# A nanobody against a halobacterial sugar metabolism cluster protein

The target is a sugar metabolism cluster protein from Halobacteria.

Target sequence: MADGDVVLNRNFEIDAQEGTRAELFAVEDSSYPGGYYYRFQYYAPEDGQQILRYDNAHDSDIGHHHRHVGDDVTGIEFDGLQDHVARFQQEVLQINARR

Starting nanobody, numbered sequentially along the chain: QVQLQESGGGLVQAGGSLRLSCAASGFTFSLNSMGWYRQAPGKEREFVAWIYASGSADYADSVKGRFTISRDNAKNTVYLQMNSLKPEDTAVYYCARLTIENEYLIAYWGQGTQVTVSS

In silico complex, binder last:
Amino acid sequence: MADGDVVLNRNFEIDAQEGTRAELFAVEDSSYPGGYYYRFQYYAPEDGQQILRYDNAHDSDIGHHHRHVGDDVTGIEFDGLQDHVARFQQEVLQINARR
Amino acid sequence: QVQLQESGGGLVQAGGSLRLSCAASGFTFSLNSMGWYRQAPGKEREFVAWIYASGSADYADSVKGRFTISRDNAKNTVYLQMNSLKPEDTAVYYCARLTIENEYLIAYWGQGTQVTVSS
């Protein structure tokens, strides 16, 4: 059980032909970096492949906030939940527009 | 109805400057992130710049240091100041807004404004 309120819990279609979807999940939790536990994912369920992910579930050498693209993981800045969601959505558009 | 109208494109010599505007209506402008993409002949549409509700901005590597995105919430307008223009910047520039509506990520695009940079 999360220690705070769920503030974001959305799952939506990105591309019907490719079968890609996005998930936005966040819970208020002061014990996590940025004051939220969160997981944003852009993925293809039938292929089992994650395309893009932002999360803060585990600390690592690259910092508290993580960006996953394929096998690559990098640190990213967190400027508040609203902007973090918007940044994720913009990156999804950027990846989808290159098809 | 969401409407995005670009203006400010034109013909300019390399090294010159242009300022693009995107007038927006039909949504709560100050709460939305918006930005610019461009498409050159024979190429895919590519990311240029994005500005968030907070005023923070992201840029494509190819334009960092030369382009600046800004917003004026009182005028419901997003601007793209383009300096040190290169022939490679020649493209139709599109204003864009993203939103999630009823389980769909929806991109709203303007009609585009042509920028042509002569060598």

Every structure and binding outcome described here is computed rather than measured.

## CDR3 between helix and strand

The first candidate has tyrosine in place of Leu98, a CDR3 residue that rests on Gln89, Gln90 and Leu93 of the target's helical face. The predicted effect is strongly negative. No reliable pose emerges, perhaps because the ring needs more room than the site offers, and the starting design remains the parent.

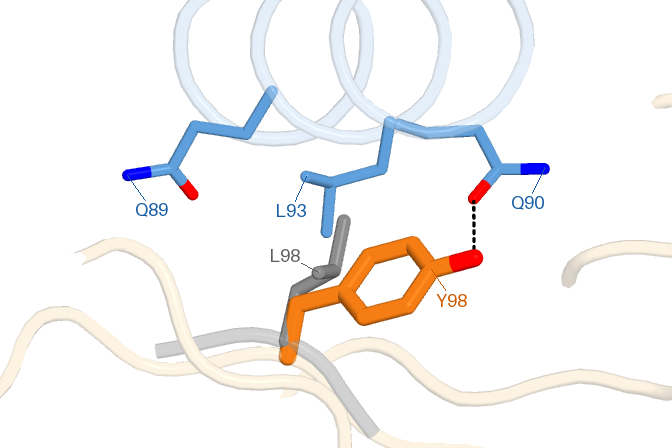
Tyrosine (orange) in place of Leu98 (gray), with target residues Gln89, Gln90 and Leu93 (blue). Dashes in these pictures mark polar contacts in a single prediction; only those that persist from model to model count as bonds in the text.

Next come two CDR3 mutations together: valine in place of Ile100, which touches the target's Phe12 and Gln89, and methionine in place of Leu105, which touches Phe12, Ile14 and Val92. The pair is predicted to boost binding, and this candidate becomes the parent. Val100 retains only Phe12. Met105 keeps leucine's partners, reaches Gln89 and forms a backbone-to-backbone hydrogen bond with the target's Glu13, while binder Leu31 loses a backbone hydrogen bond to Gln82. Closer pairing with the target strand may help, but neither mutation can be credited alone.

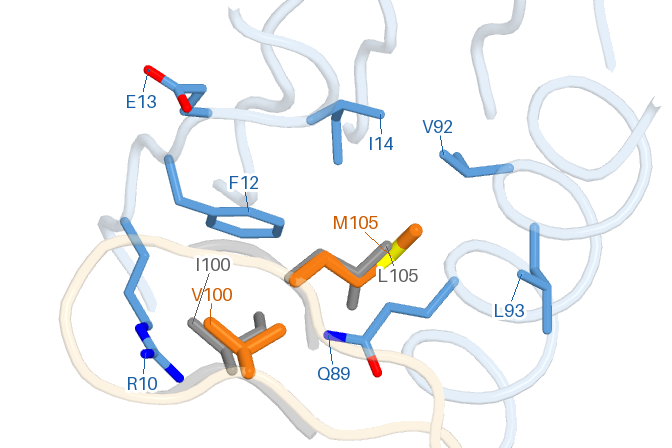
Valine in place of Ile100 and methionine in place of Leu105, near target Phe12, Glu13, Ile14, Gln89 and Val92.

## CDR2, CDR1 and the helical face

Proline in place of Ser54 changes a CDR2 residue that hydrogen-bonds to the target's Asp83. By the model, this candidate is far less likely to bind, and its placement is uncertain. Proline has neither a hydroxyl nor a backbone NH to offer a carboxylate, and it may also distort the loop.

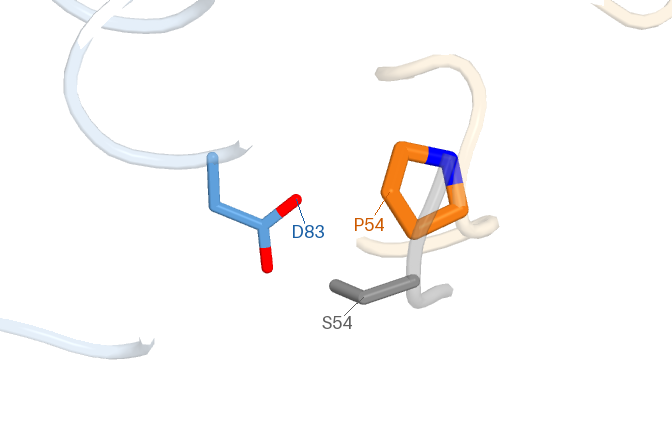
Proline in place of Ser54, beside target Asp83.

The neighboring mutation is lysine in place of Ala53, which only grazes the target's Gln82 and Asp83. Predicted binding is essentially unchanged, and the parent keeps alanine. Lysine stays equally peripheral and forms no salt bridge with Asp83, which may explain the indifference. Elsewhere, binder Met105 gains contact with Leu93.

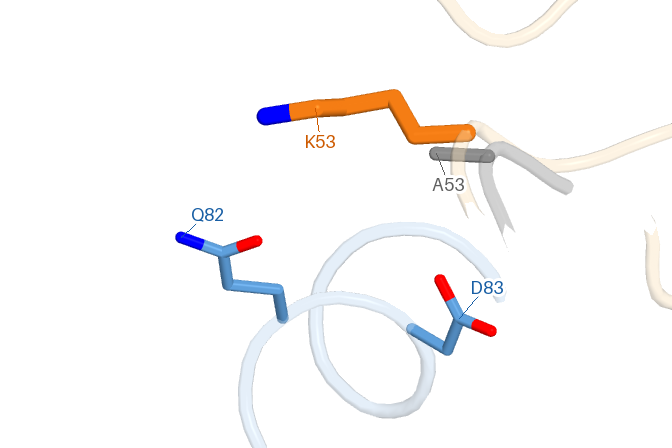
Lysine in place of Ala53, near target Gln82 and Asp83.

Tyrosine in place of Trp50 alters a CDR2 ring that lies against the target's Gln90 and Leu93. A much weaker binder is expected. The model settles on no dependable complex, suggesting that the broad indole covers this surface in a way the smaller phenol cannot.

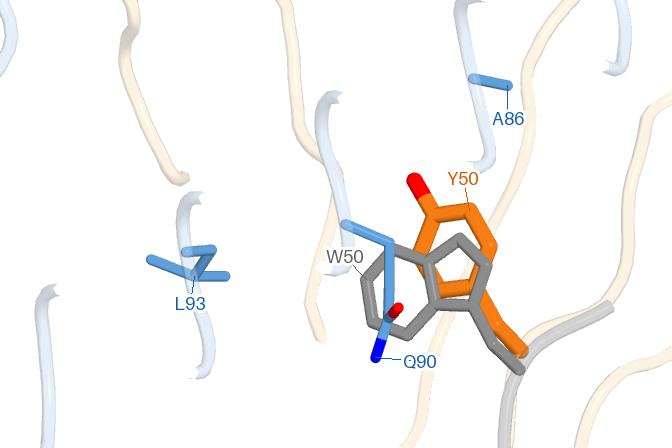
Tyrosine in place of Trp50, with target Ala86, Gln90 and Leu93.

In CDR1, tyrosine goes in place of Ser33, which makes only slight contact with the target's Ala86. The mutation is predicted to diminish binding sharply, leaving no convincing pose. Light contact need not mean spare room, and a large ring here may collide with the helix.

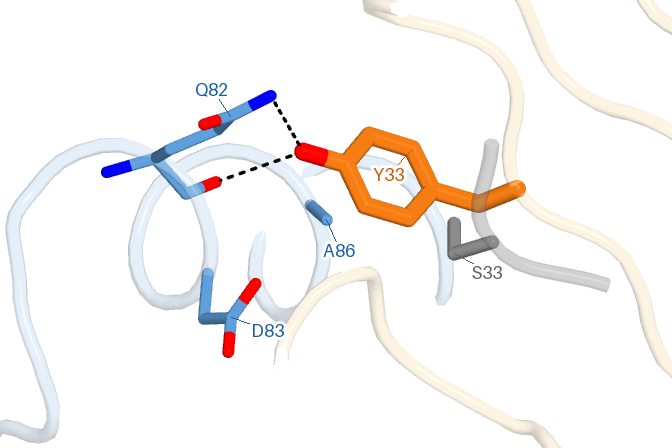
Tyrosine in place of Ser33, near target Gln82, Asp83 and Ala86.

Another candidate carries tryptophan in place of Tyr52, the CDR2 residue lying across the target's Asp83, Ala86 and Arg87. The predicted effect is strongly negative, and the nanobody has no well-defined position. Aromatic character alone appears insufficient; the indole may fit poorly where the phenol sat.

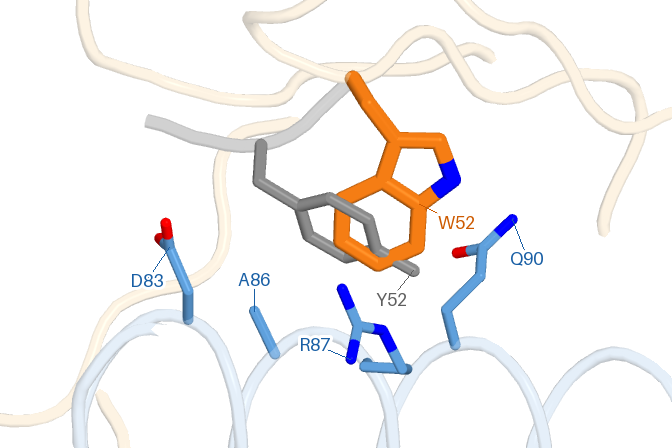
Tryptophan in place of Tyr52, with target Asp83, Ala86, Arg87 and Gln90.

Alanine in place of that same Tyr52 is then combined with threonine in place of Ser56, a CDR2 residue at the fringe of the target's Asp83. Binding becomes far less likely, by the model, with no trustworthy structure to inspect. Loss of the ring is a plausible cause, although the threonine's share is unknown.

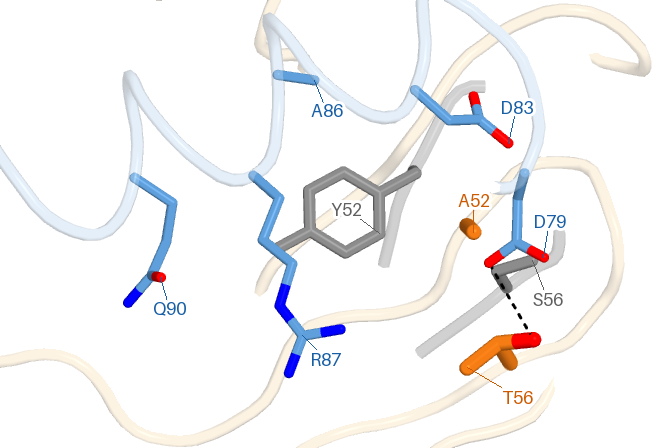
Alanine in place of Tyr52 and threonine in place of Ser56, near target Asp79, Asp83, Ala86 and Arg87.

Valine in place of Ser33 makes a more modest change to the residue that skims the target's Ala86. This candidate is expected to be a much weaker binder and cannot be placed reliably. Together with the tyrosine result, this suggests that the position needs serine's small size, its particular polarity, or both.

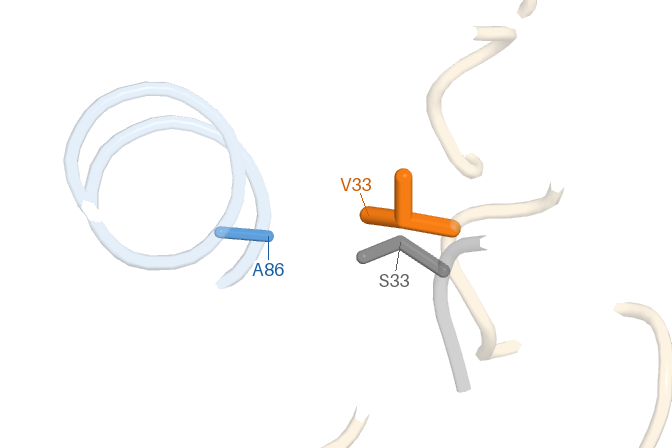
Valine in place of Ser33, beside target Ala86.

The next candidate spans two loops, with proline in place of Tyr52, over the target's Asp83, Ala86 and Arg87, and phenylalanine in place of Val100, against Phe12. The combination is predicted to diminish binding greatly, and no clear pose results. Proline removes the ring and constrains CDR2, while phenylalanine may crowd CDR3, but their effects cannot be separated.

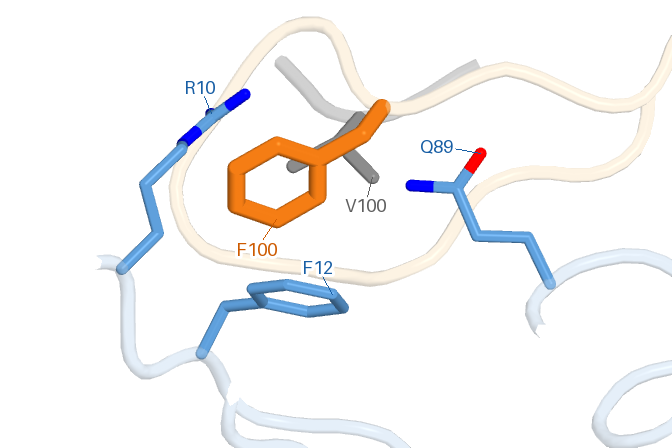
Phenylalanine in place of Val100, overlaid on the parent's pose, with target Arg10, Phe12 and Gln89.

Phenylalanine in place of Tyr52 removes only the hydroxyl from the ring that meets the target's Asp83, Ala86 and Arg87. The predicted effect is strongly negative, again without a dependable complex. The site seems to need both tyrosine's shape and its polar tip, although the parent's contacts show no hydrogen bond that would explain this.

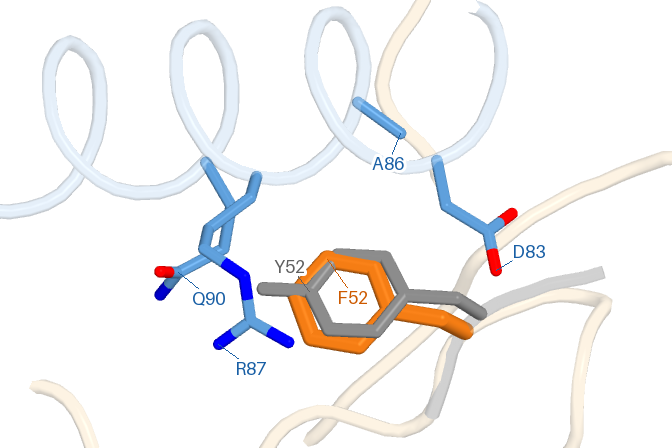
Phenylalanine in place of Tyr52, with target Asp83, Ala86, Arg87 and Gln90.

## CDR3 around Phe12, Glu13 and Gln89

Tyrosine in place of Val100 enlarges the side chain that touches the target's Phe12. The candidate is expected to be a weaker binder, so valine stays. Tyrosine keeps Phe12 and also reaches Gln89, so lost contact is not the explanation. Accommodating the ring may cost more than the extra packing returns.

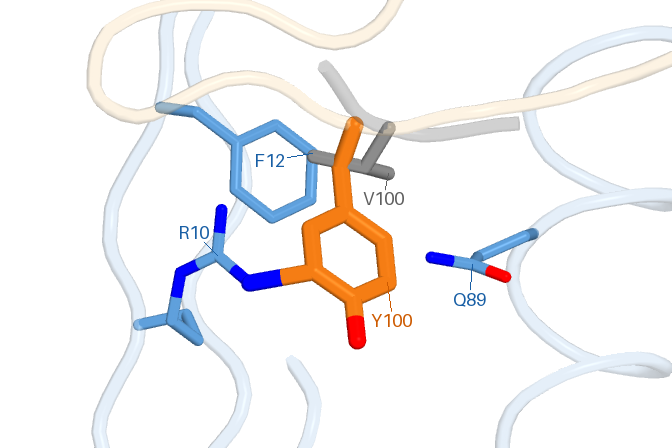
Tyrosine in place of Val100, near target Arg10, Phe12 and Gln89.

Valine in place of Leu98 shortens a side chain that, in this parent, meets the target's Gln89 and Leu93. The predicted effect is positive, and the mutation is carried forward. Val98 touches only Gln89, binder Met105 trades Gln89 for Leu93, and binder Asn102 loses a backbone hydrogen bond to the target's Arg10. A compact residue may let CDR3 settle more comfortably, though the contacts show no obvious gain.

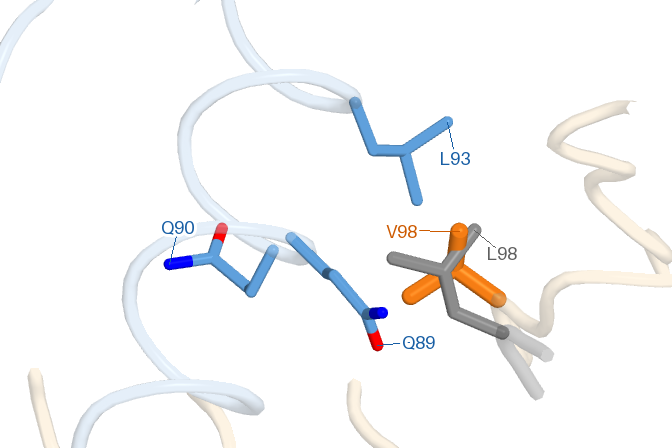
Valine in place of Leu98, with target Gln89, Gln90 and Leu93.

Farther along the loop, lysine goes in place of Tyr104, which leans on the target's Glu13. By the model, this candidate is more likely to bind, and it becomes the parent. Lysine lies against the same glutamate. Its positive charge probably suits that acidic neighbor, although no salt bridge appears.

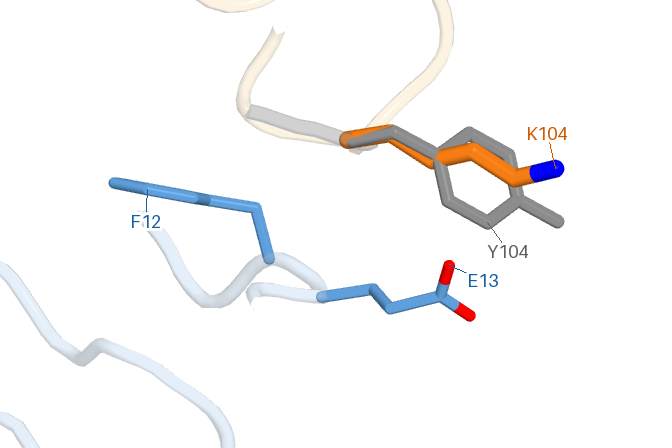
Lysine in place of Tyr104, beside target Phe12 and Glu13.

## Across the three binding loops

Asparagine in place of Asp58 neutralizes the CDR2 residue that forms a salt bridge with the target's Arg87. It comes with isoleucine in place of Val100, against Phe12. Together they are predicted to diminish binding, and neither is kept. Asn58 loses the bridge and merely brushes Gln90, while Ile100 still meets Phe12. Elsewhere, binder Val98 gains Leu93 and binder Tyr37 loses Ala97. The missing charge pair is a likely cause, but isoleucine may contribute.

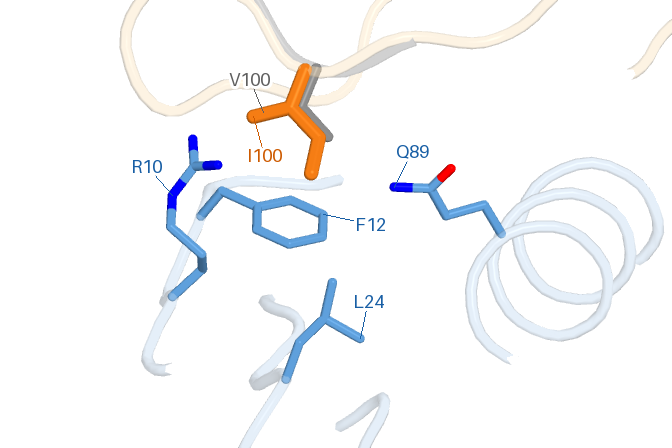
Isoleucine in place of Val100, with target Arg10, Phe12, Leu24 and Gln89.

Tryptophan in place of Tyr52 recurs in the current parent, where tyrosine still covers the target's Asp83, Ala86 and Arg87. A far weaker binder is expected, with no credible pose. The intervening CDR3 mutations apparently do nothing to relax the preference for tyrosine.

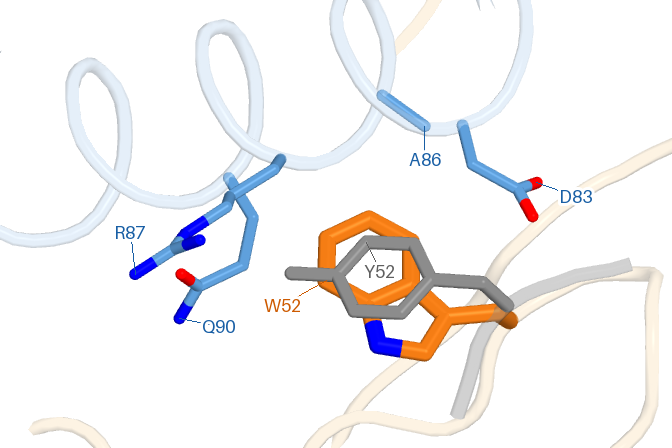
Tryptophan in place of Tyr52, near target Asp83, Ala86, Arg87 and Gln90.

Phenylalanine in place of Val98 puts a ring where the parent touches only the target's Gln89. The predicted effect is strongly negative, even though Phe98 reaches Gln90 and Leu93 as well. With valine preferred to leucine, and both aromatic residues heavily disfavored, the likeliest reading is that bulk here hinders the fit of the surrounding interface.

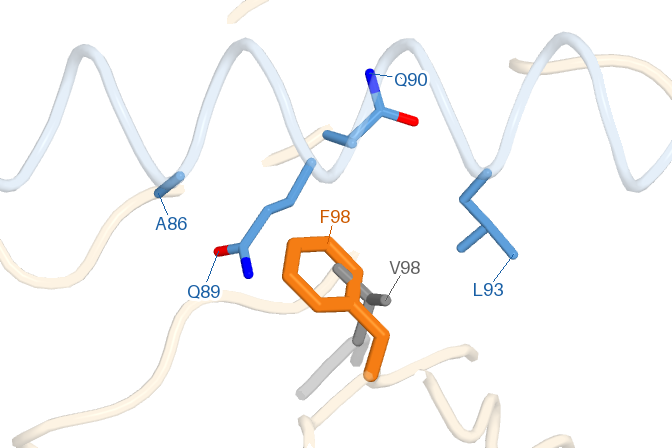
Phenylalanine in place of Val98, with target Ala86, Gln89, Gln90 and Leu93.

In CDR1, tyrosine goes in place of Leu31, whose backbone again hydrogen-bonds to the target's Gln82 in this parent. Predicted binding hardly changes, and leucine is retained. Tyr31 loses the bond and only skirts Gln82, suggesting that this intermittent contact contributes little.

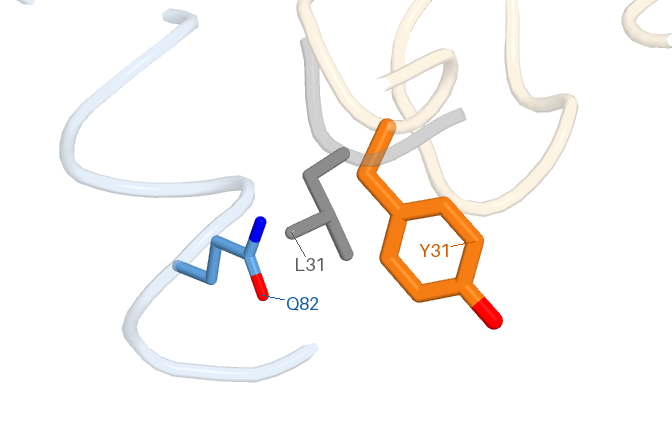
Tyrosine in place of Leu31, beside target Gln82.

Leucine in place of Met105 restores the starting residue at a position that contacts the target's Phe12, Ile14, Val92 and Leu93 and pairs with the backbone of Glu13. The predicted effect is neutral, so methionine stays. Leucine preserves the backbone bond and exchanges Leu93 for Gln89. Among other binder residues, Val98 gains Leu93, Trp50 loses it, and Tyr37 loses Ala97. Either hydrophobic side chain seems adequate. This hints that Val100 mattered more in the early double mutation, although the background has since changed.

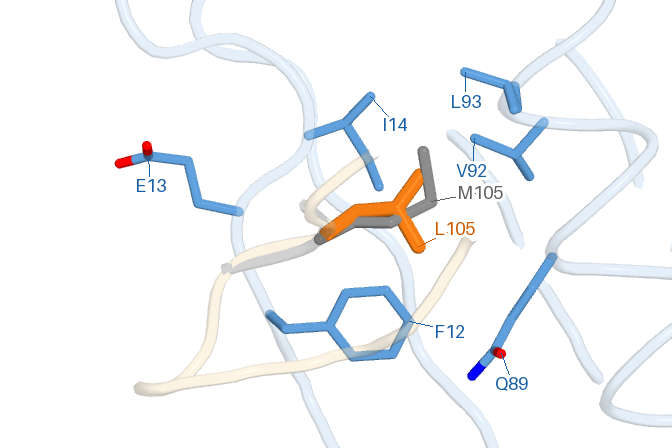
Leucine in place of Met105, with target Phe12, Glu13, Ile14, Gln89, Val92 and Leu93.

## The interface as a whole

The best-ranked design has valine in place of Leu98, valine in place of Ile100, lysine in place of Tyr104 and methionine in place of Leu105. It is expected to be a much stronger binder than the starting nanobody, and its interface is predicted with confidence.

Final sequence: QVQLQESGGGLVQAGGSLRLSCAASGFTFSLNSMGWYRQAPGKEREFVAWIYASGSADYADSVKGRFTISRDNAKNTVYLQMNSLKPEDTAVYYCARVTVENEKMIAYWGQGTQVTVSS

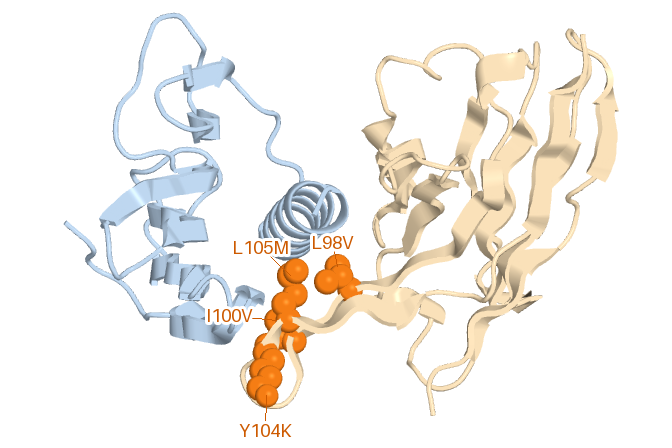
The final complex, with the target in pale blue, the binder in pale orange and side chains that differ from the start as orange spheres.

On the target's helical face, the predictions favor specific aromatic residues flanked by polar partners. The binder's Trp50 covers Gln90 and Leu93, and its Tyr52 covers Asp83, Ala86 and Arg87. Beside them, Ser54 hydrogen-bonds to Asp83 and Asp58 pairs with Arg87. Framework residues Tyr37, Glu44, Phe47 and Trp109 extend the contact along the target from Gln90 to Arg98, though no candidate varies them.

In CDR3, the predictions favor compact aliphatic residues at 98 and 100, lysine at 104 beside the target's Glu13, and methionine or leucine at 105 to span strand and helix. The backbones of binder residues 103 and 105 pair with that of Glu13.

Binder positions 31 and 53 tolerate the larger residues tried. The changes to avoid, by the model, are aromatic rings at 98 or 100, larger side chains at 33, proline at 54, replacement of Trp50 or Tyr52 even by a similar ring, and probably loss of the charge at 58.